Changes to an antibody Fv against a Rodentolepis nana 14-3-3 protein

The starting design is an antibody Fv that sits across a mostly helical surface of a 14-3-3 domain-containing protein from Rodentolepis nana. All structures and binding effects here are computed, not measured. Residues are numbered sequentially along each chain, not by an antibody scheme.

Target: MRYQSEVDTTNEEFKEKAREAYNEASSVASEVLSATNPVRLGLALNHSVFLYEIADDHKAACDMAHATLQEAVANLSETKKEGQPEVCIILQLLRDNLSIWSTDSVEDE

Starting design: VH: EVQLVESGGGLVQPGGSLRLSCAASGFTSELAYYHWVRQAPGKGLEWVAYIFTYFDHTSYADSVKGRFTISADTSKNTAYLQMNSLRAEDTAVYYCARNDFLTPPYFEYWGQGTLVTVSS VL: DIQMTQSPSSLSASVGDRVTITCRASQSIYNLLAWYQQKPGKAPKLLIYSASRLQSGVPSRFSGSRSGTDFTLTISSLQPEDFATYYCQQYLSGRYTFGQGTKVEIK

Here is the predicted structure of the unmutated complex.
Amino acid sequence: MRYQSEVDTTNEEFKEKAREAYNEASSVASEVLSATNPVRLGLALNHSVFLYEIADDHKAACDMAHATLQEAVANLSETKKEGQPEVCIILQLLRDNLSIWSTDSVEDE
Amino acid sequence: EVQLVESGGGLVQPGGSLRLSCAASGFTSELAYYHWVRQAPGKGLEWVAYIFTYFDHTSYADSVKGRFTISADTSKNTAYLQMNSLRAEDTAVYYCARNDFLTPPYFEYWGQGTLVTVSS
Amino acid sequence: DIQMTQSPSSLSASVGDRVTITCRASQSIYNLLAWYQQKPGKAPKLLIYSASRLQSGVPSRFSGSRSGTDFTLTISSLQPEDFATYYCQQYLSGRYTFGQGTKVEIK
């Protein structure tokens, strides 16, 4: 029991450090990178996966993926660019994750 | 009302070329994936290719890679499939399918198909 | 490419029977699977998306389920208009593949 409590506390400390790191990185990315930048999109993907899989915050994960997709779509129309396969792939992954995650939700929400 | 209309099918000799068109109407978003899915007579469905509009991002099935080219003209809401070096096994009804960019690619909208026959 | 193995290839059943069609994916595709109905001379019609979500306008006798990489389409009480060929389709990012189809014949 005491060993389990100490392991649980350490696990929560790693989660909180990771959450803080992701929050800071995402804040910086949103300030300095465009909404369609593949580095910003890749960070948003990894951040949302952390929220879902590690932090067990499914609502925050879905909200981040959805907001990232919506903002990217709005900027794609304005900046139309050929030959950015990373952007297309990352957006597909965000869309797929959102689809997977929404079917895990309670239907009466 | 949303609609997809394929055209350009016909009879062609092996080694020949043909260009299919898929005209879309009634959709509210310009950002979309267009897919071609074919069905040989008496056979199942085979996904052929897609294009994501505006970026010209494409993907092809191995059976057609290097011979077929998918393209789109967003100003005309039309996708195209250029088919070169046609073979008898390319004989099929070719369906166009479309999904909006934010929607995963399960195919809610299909055209009625256009028949391509490759024979000597 | 992700292979979709659909079974059976065909089946015969009576009106009112419970019909079960299965697809197995060659790797994990999560819940990214759709089911289609196709009648002769017609384009396919979407029935189920996300493995278990019923498309708008599709009768409630159709349902879908997932267990790992095994997916099932169930028709709880077969109707005469359900004579058709049914296809599963995976839509994990990349290339999209269909099962070979299951022809349902009504006796």

Heavy-chain Phe101 and Leu102, in CDR-H3, cover a hydrophobic patch of target Leu69, Val73, Leu76 and Leu91. CDR-H2 gathers around target Cys88, and heavy-chain Tyr33 hydrogen bonds to target Gln92. The light chain meets target Asp96, Ile100, Thr103 and Glu107. Each candidate is compared with the reference, the best design so far.

1. Seemingly, the light-chain S93F candidate's predicted affinity is about the same as that of the reference. In CDR-L3, Ser93 hydrogen bonds to target Asp96 through both side chain and backbone. Phenylalanine keeps the backbone bond and lies against target Gln92, Leu93 and Asp96. The added packing may simply offset the lost bond, and serine stays.

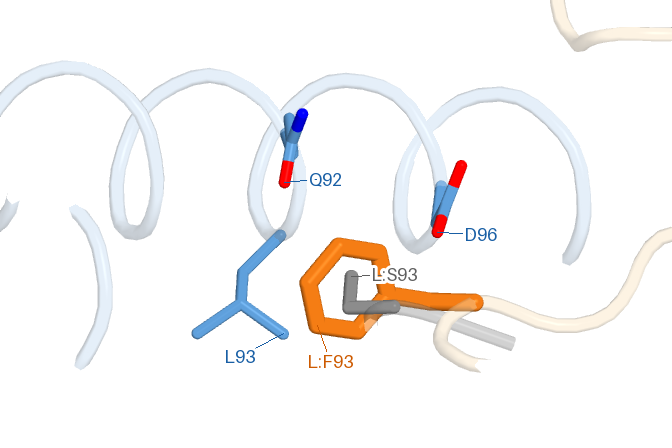
Light-chain S93F, with the old side chain gray, the new one orange, and target Gln92, Leu93 and Asp96 blue. Here and below, any dashes link polar atoms that lie close in one sampled model; the description keeps to bonds found in a majority of the models.

2. Predicted affinity for heavy-chain H57Y+L102A is compromised. In the reference, His57 of CDR-H2 rests on target Cys88, and Leu102 on target Leu69 and Val73. The candidate cannot be placed reliably on the target. Alanine may leave hydrophobic surface uncovered, or tyrosine may crowd its site, but the effects cannot be separated.

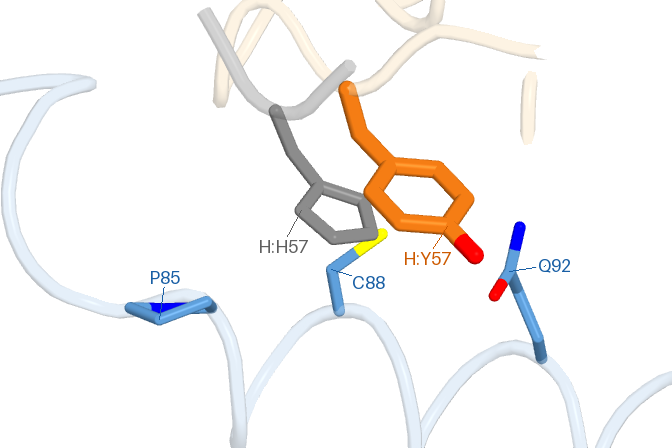
Heavy-chain H57Y with target Pro85, Cys88 and Gln92.

3. In silico, the affinity of heavy-chain Y50K+Y54A declines relative to the reference. Both positions lie in CDR-H2, where Tyr50 grazes target Gln92 and Tyr54 leans on Lys80 in a target loop. The pair removes two rings and adds a charge, and no dependable binding geometry emerges. Either change could be responsible.

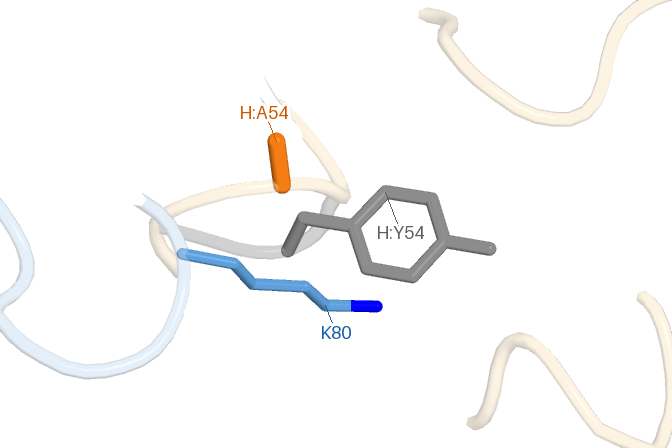
Heavy-chain Y54A with target Lys80.

4. Consider heavy-chain F55Y+F101N: relative to the reference, modelled affinity is lowered. Phe55 originally contacts target Leu76, Lys81 and Cys88, while Phe101 covers target Val73, Leu76 and Leu91. Both replacements bring polar groups to a largely nonpolar surface, a plausible cost. The candidate's placement is uncertain, however, and neither change can be blamed alone.

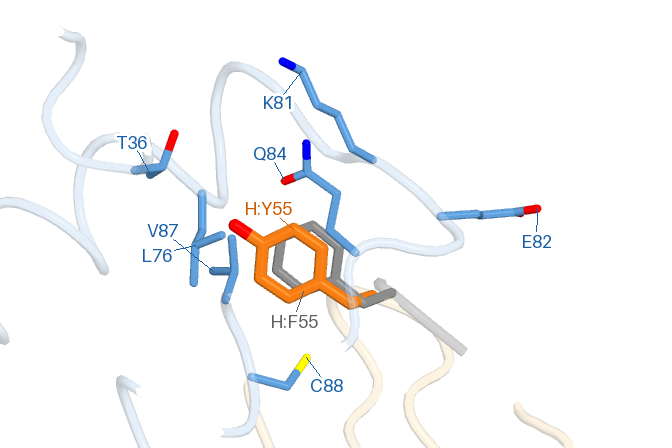
Heavy-chain F55Y, laid onto the earlier design's pose, with nearby target residues including Leu76, Lys81 and Cys88.

5. Light-chain L32Y is predicted to make the Fv a looser binder. Leu32, in CDR-L1, fits against target Asp96 and Ile100. The larger tyrosine may not fit that space, although the model offers no trustworthy arrangement to confirm this. The starting design remains the reference.

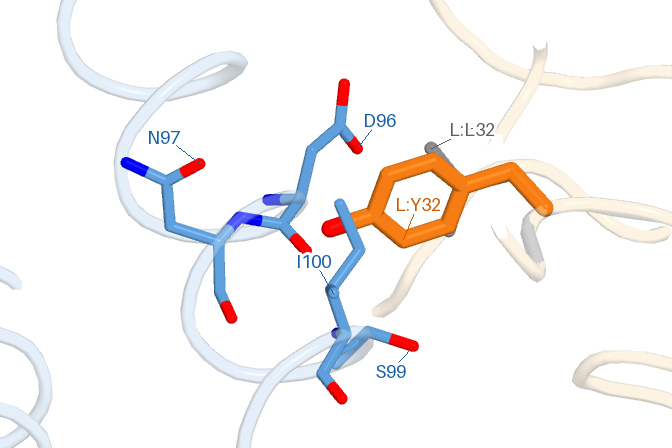
Light-chain L32Y, laid onto the earlier design's pose, with target Asp96, Asn97, Ser99 and Ile100.

6. The heavy-chain Y50L candidate's computed affinity seems about the same as that of the reference. Leucine gives up tyrosine's marginal touch on target Gln92 and makes no lasting contact of its own, suggesting that this ring contributes little. The change is not kept.

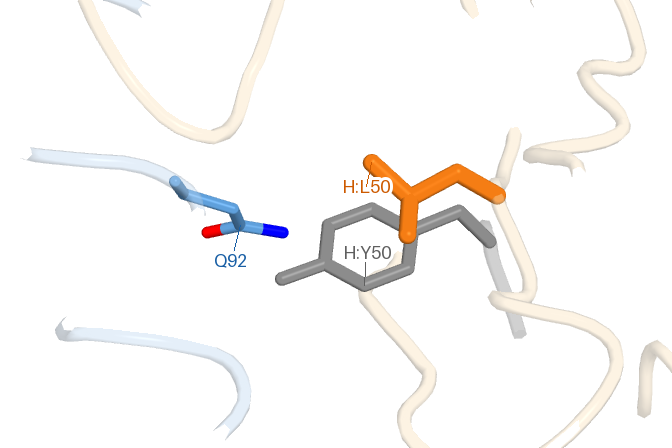
Heavy-chain Y50L with target Gln92.

7. Predicted affinity for light-chain G94T is greatly improved. Neither residue at this CDR-L3 position makes persistent contact with the target, but the interface shifts elsewhere. Heavy-chain Tyr33 gains a hydrogen bond to target Arg95, and heavy-chain Phe52 and Phe55 gain packing against target Gln92 and Leu91, respectively. Meanwhile, heavy-chain Pro104 leaves target Arg95, light-chain Leu32 leaves target Ile100, and light-chain Asn31 loses its bond to target Thr103. Threonine restricts the backbone more than glycine does, so it may act indirectly through loop shape. This candidate becomes the reference.

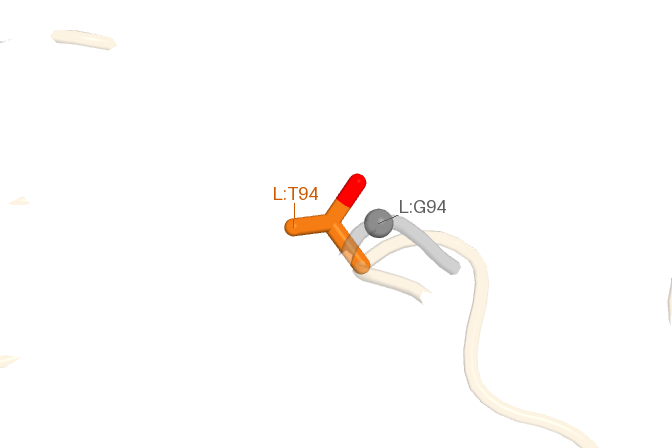
Light-chain G94T, with the old binder laid onto the new pose and no target residue close enough to draw.

8. In silico, the affinity of heavy-chain Y54M declines sharply. In the reference, Tyr54 lies against target Leu76 and hydrogen bonds to the backbone of target Ser77. With methionine, the Fv has no well-defined position on the target. A flexible side chain, though hydrophobic, may be a poor substitute for a flat, rigid ring here.

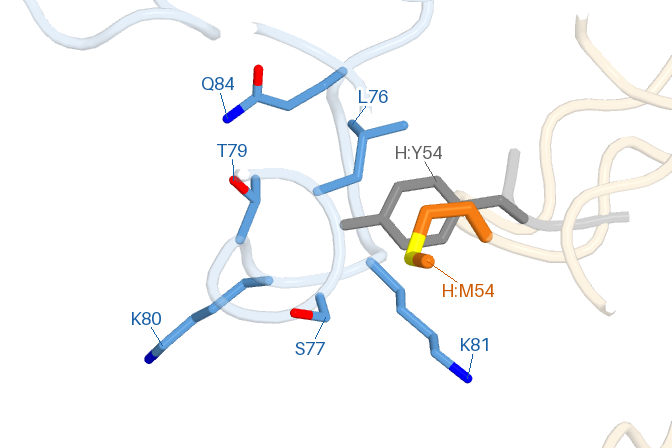
Heavy-chain Y54M with nearby target residues including Leu76, Ser77 and Lys80.

9. Consider heavy-chain T53Y: predicted affinity is lowered. Thr53, in CDR-H2, has no stable target contact, and tyrosine only brushes target Lys81. Light-chain Asn31 regains its bond to target Thr103, but heavy-chain Phe52 and Phe101 lose their packing against target Gln92 and Arg95, respectively. The extra bulk may disturb how the loops sit.

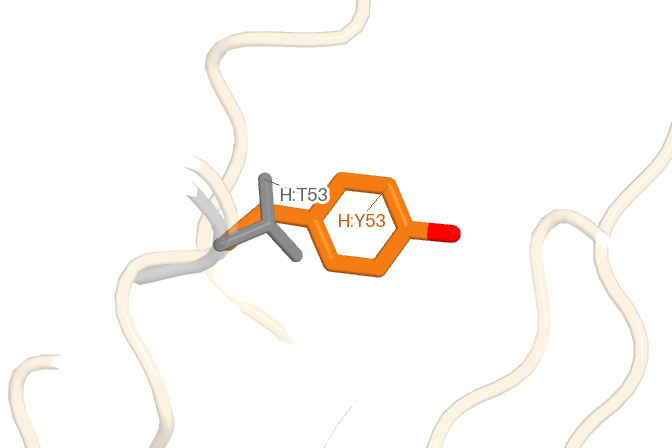
Heavy-chain T53Y, with no target residue close enough to draw.

10. Heavy-chain T103G is expected to make the Fv a tighter binder. This CDR-H3 position only skims target Arg95, before and after. Heavy-chain Tyr54 moves its hydrogen bond from the backbone of target Ser77 to that of Leu76, and heavy-chain Tyr33 loses its bond to target Arg95. These contacts do not explain the gain, though glycine may let the loop settle more easily. The change is carried forward.

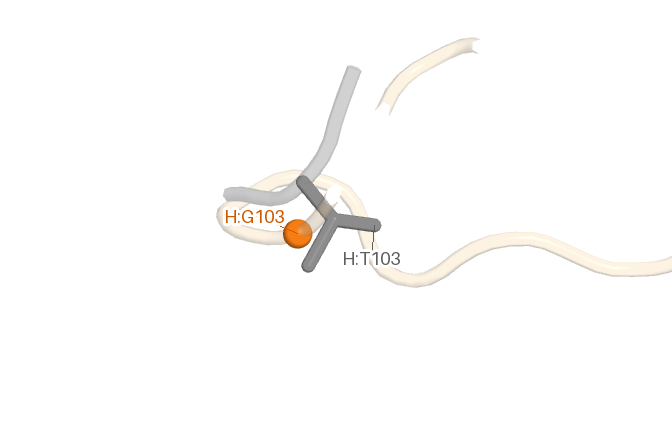
Heavy-chain T103G, with no target residue close enough to draw.

11. Seemingly, the heavy-chain L102Y candidate's modelled affinity is far lower than that of the reference. Leu102 rests on target Val73. Tyrosine contacts target Leu69 and Val73 and hydrogen bonds to the backbone of target Leu69 and Gln70, but heavy-chain Phe101 loses its hold on target Val73. The larger ring may displace its neighbour, at a cost the new bonds do not repay.

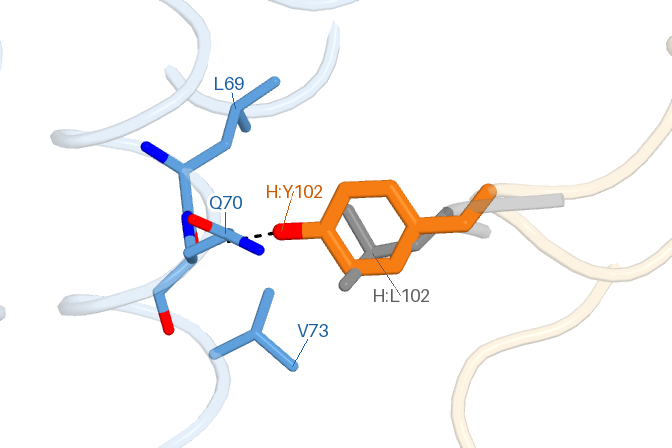
Heavy-chain L102Y with target Leu69, Gln70 and Val73.

12. Predicted affinity for heavy-chain F52L+N99I is improved. In CDR-H2, leucine retains phenylalanine's contact with target Gln92 but not that with Cys88. In CDR-H3, isoleucine hardly reaches target Arg95, like the asparagine before it. The contacts offer no clear explanation, and neither change can take the credit alone. Both enter the reference.

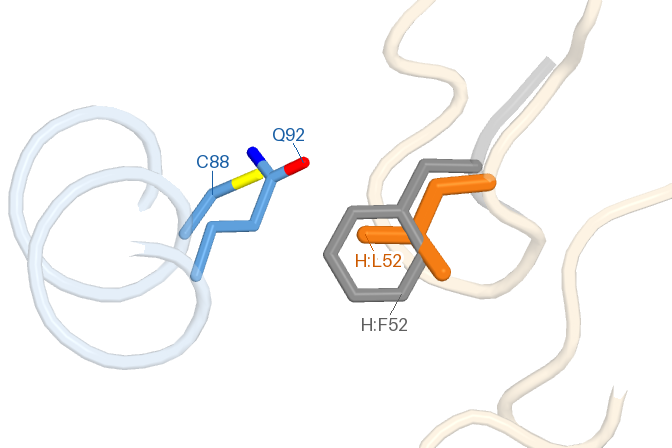
Heavy-chain F52L with target Cys88 and Gln92.

13. In silico, the affinity of heavy-chain Y33G declines. Tyr33, in CDR-H1, hydrogen bonds to target Gln92 and lies against target Arg95. Glycine can do neither, and a new contact between heavy-chain Phe55 and target Leu76 apparently fails to compensate.

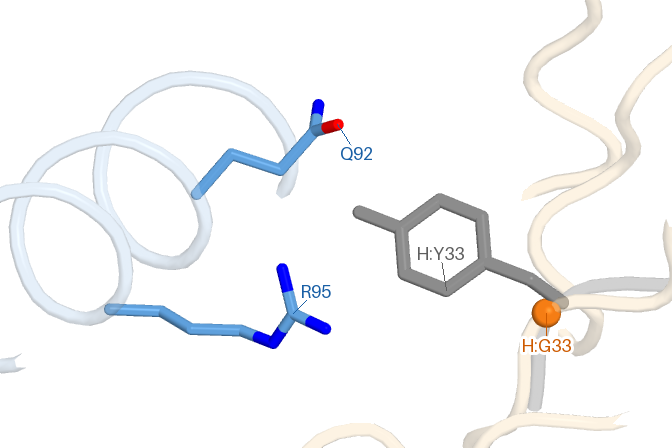
Heavy-chain Y33G with target Gln92 and Arg95.

14. Consider heavy-chain H57D: computed affinity is neither appreciably raised nor lowered. Aspartate keeps histidine's contact with target Cys88 and adds a hydrogen bond to target Gln92, while heavy-chain Phe55 picks up target Leu76. The cost of stripping water from a carboxylate may cancel these gains. Histidine stays.

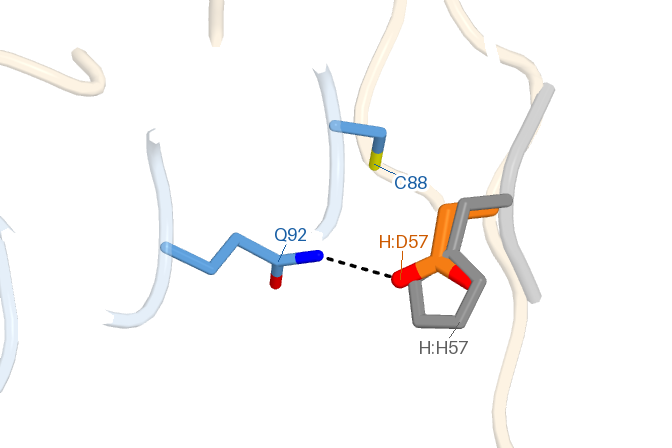
Heavy-chain H57D with target Cys88 and Gln92.

15. Heavy-chain Y54F is predicted to make the Fv neither tighter nor looser. Tyr54 now contacts target Leu76 and Lys80, whereas phenylalanine contacts target Leu76 and Lys81. Light-chain Asn31 also gains a hydrogen bond to target Thr103. Set beside Y54M, this suggests that the ring matters more than its hydroxyl. The reference is unchanged.

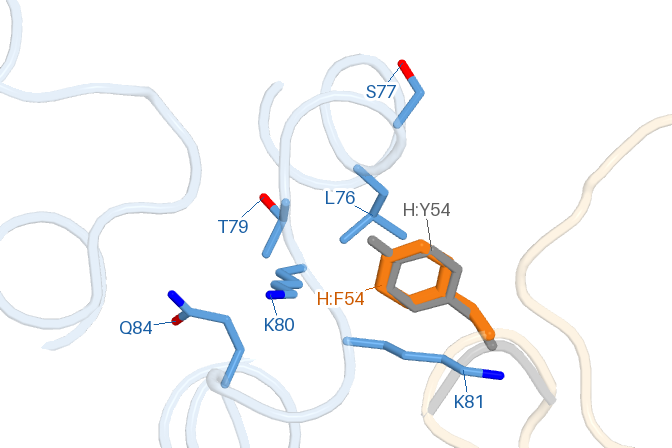
Heavy-chain Y54F with nearby target residues including Leu76, Lys80 and Lys81.

The best design is candidate 12, which carries light-chain G94T and heavy-chain F52L+N99I+T103G. Its interface is modelled with confidence, and its predicted binding is far better than that of the starting design.

Final design: VH: EVQLVESGGGLVQPGGSLRLSCAASGFTSELAYYHWVRQAPGKGLEWVAYILTYFDHTSYADSVKGRFTISADTSKNTAYLQMNSLRAEDTAVYYCARIDFLGPPYFEYWGQGTLVTVSS VL: DIQMTQSPSSLSASVGDRVTITCRASQSIYNLLAWYQQKPGKAPKLLIYSASRLQSGVPSRFSGSRSGTDFTLTISSLQPEDFATYYCQQYLSTRYTFGQGTKVEIK

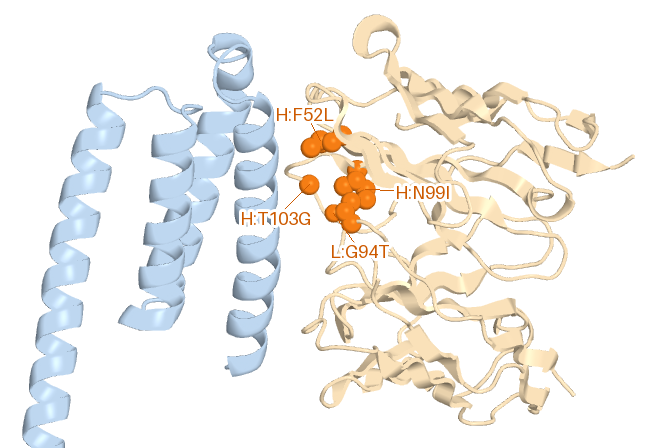
The final complex, with the target pale blue, the binder pale orange and the side chains that differ from the start as orange spheres.

Against this target, the predictions favor hydrophobic coverage of the helical surface. Heavy-chain Leu31, Phe101 and Leu102 cover target Leu69, Val73, Leu76 and Leu91, while heavy-chain Phe55 extends the packing to target Val87 and Cys88. They also favor an aromatic ring at heavy-chain position 54, and tyrosine at heavy-chain position 33 to engage target Gln92 and Arg95. At the other end of the site, light-chain Tyr30 and Leu92 meet target Ile100, and light-chain framework Arg66 forms a salt bridge with target Glu107, although none of these three was varied.

The predicted gains come without new direct contacts at the changed positions: threonine at light-chain 94, glycine at heavy-chain 103, and the heavy-chain Leu52 and Ile99 pair. The predictions disfavor bulky tyrosine at light-chain 32 or heavy-chain 53 and 102, and loss of the ring at heavy-chain 33 or 54. Less certainly, since the evidence comes from paired changes, they disfavor smaller or more polar side chains over the hydrophobic patch.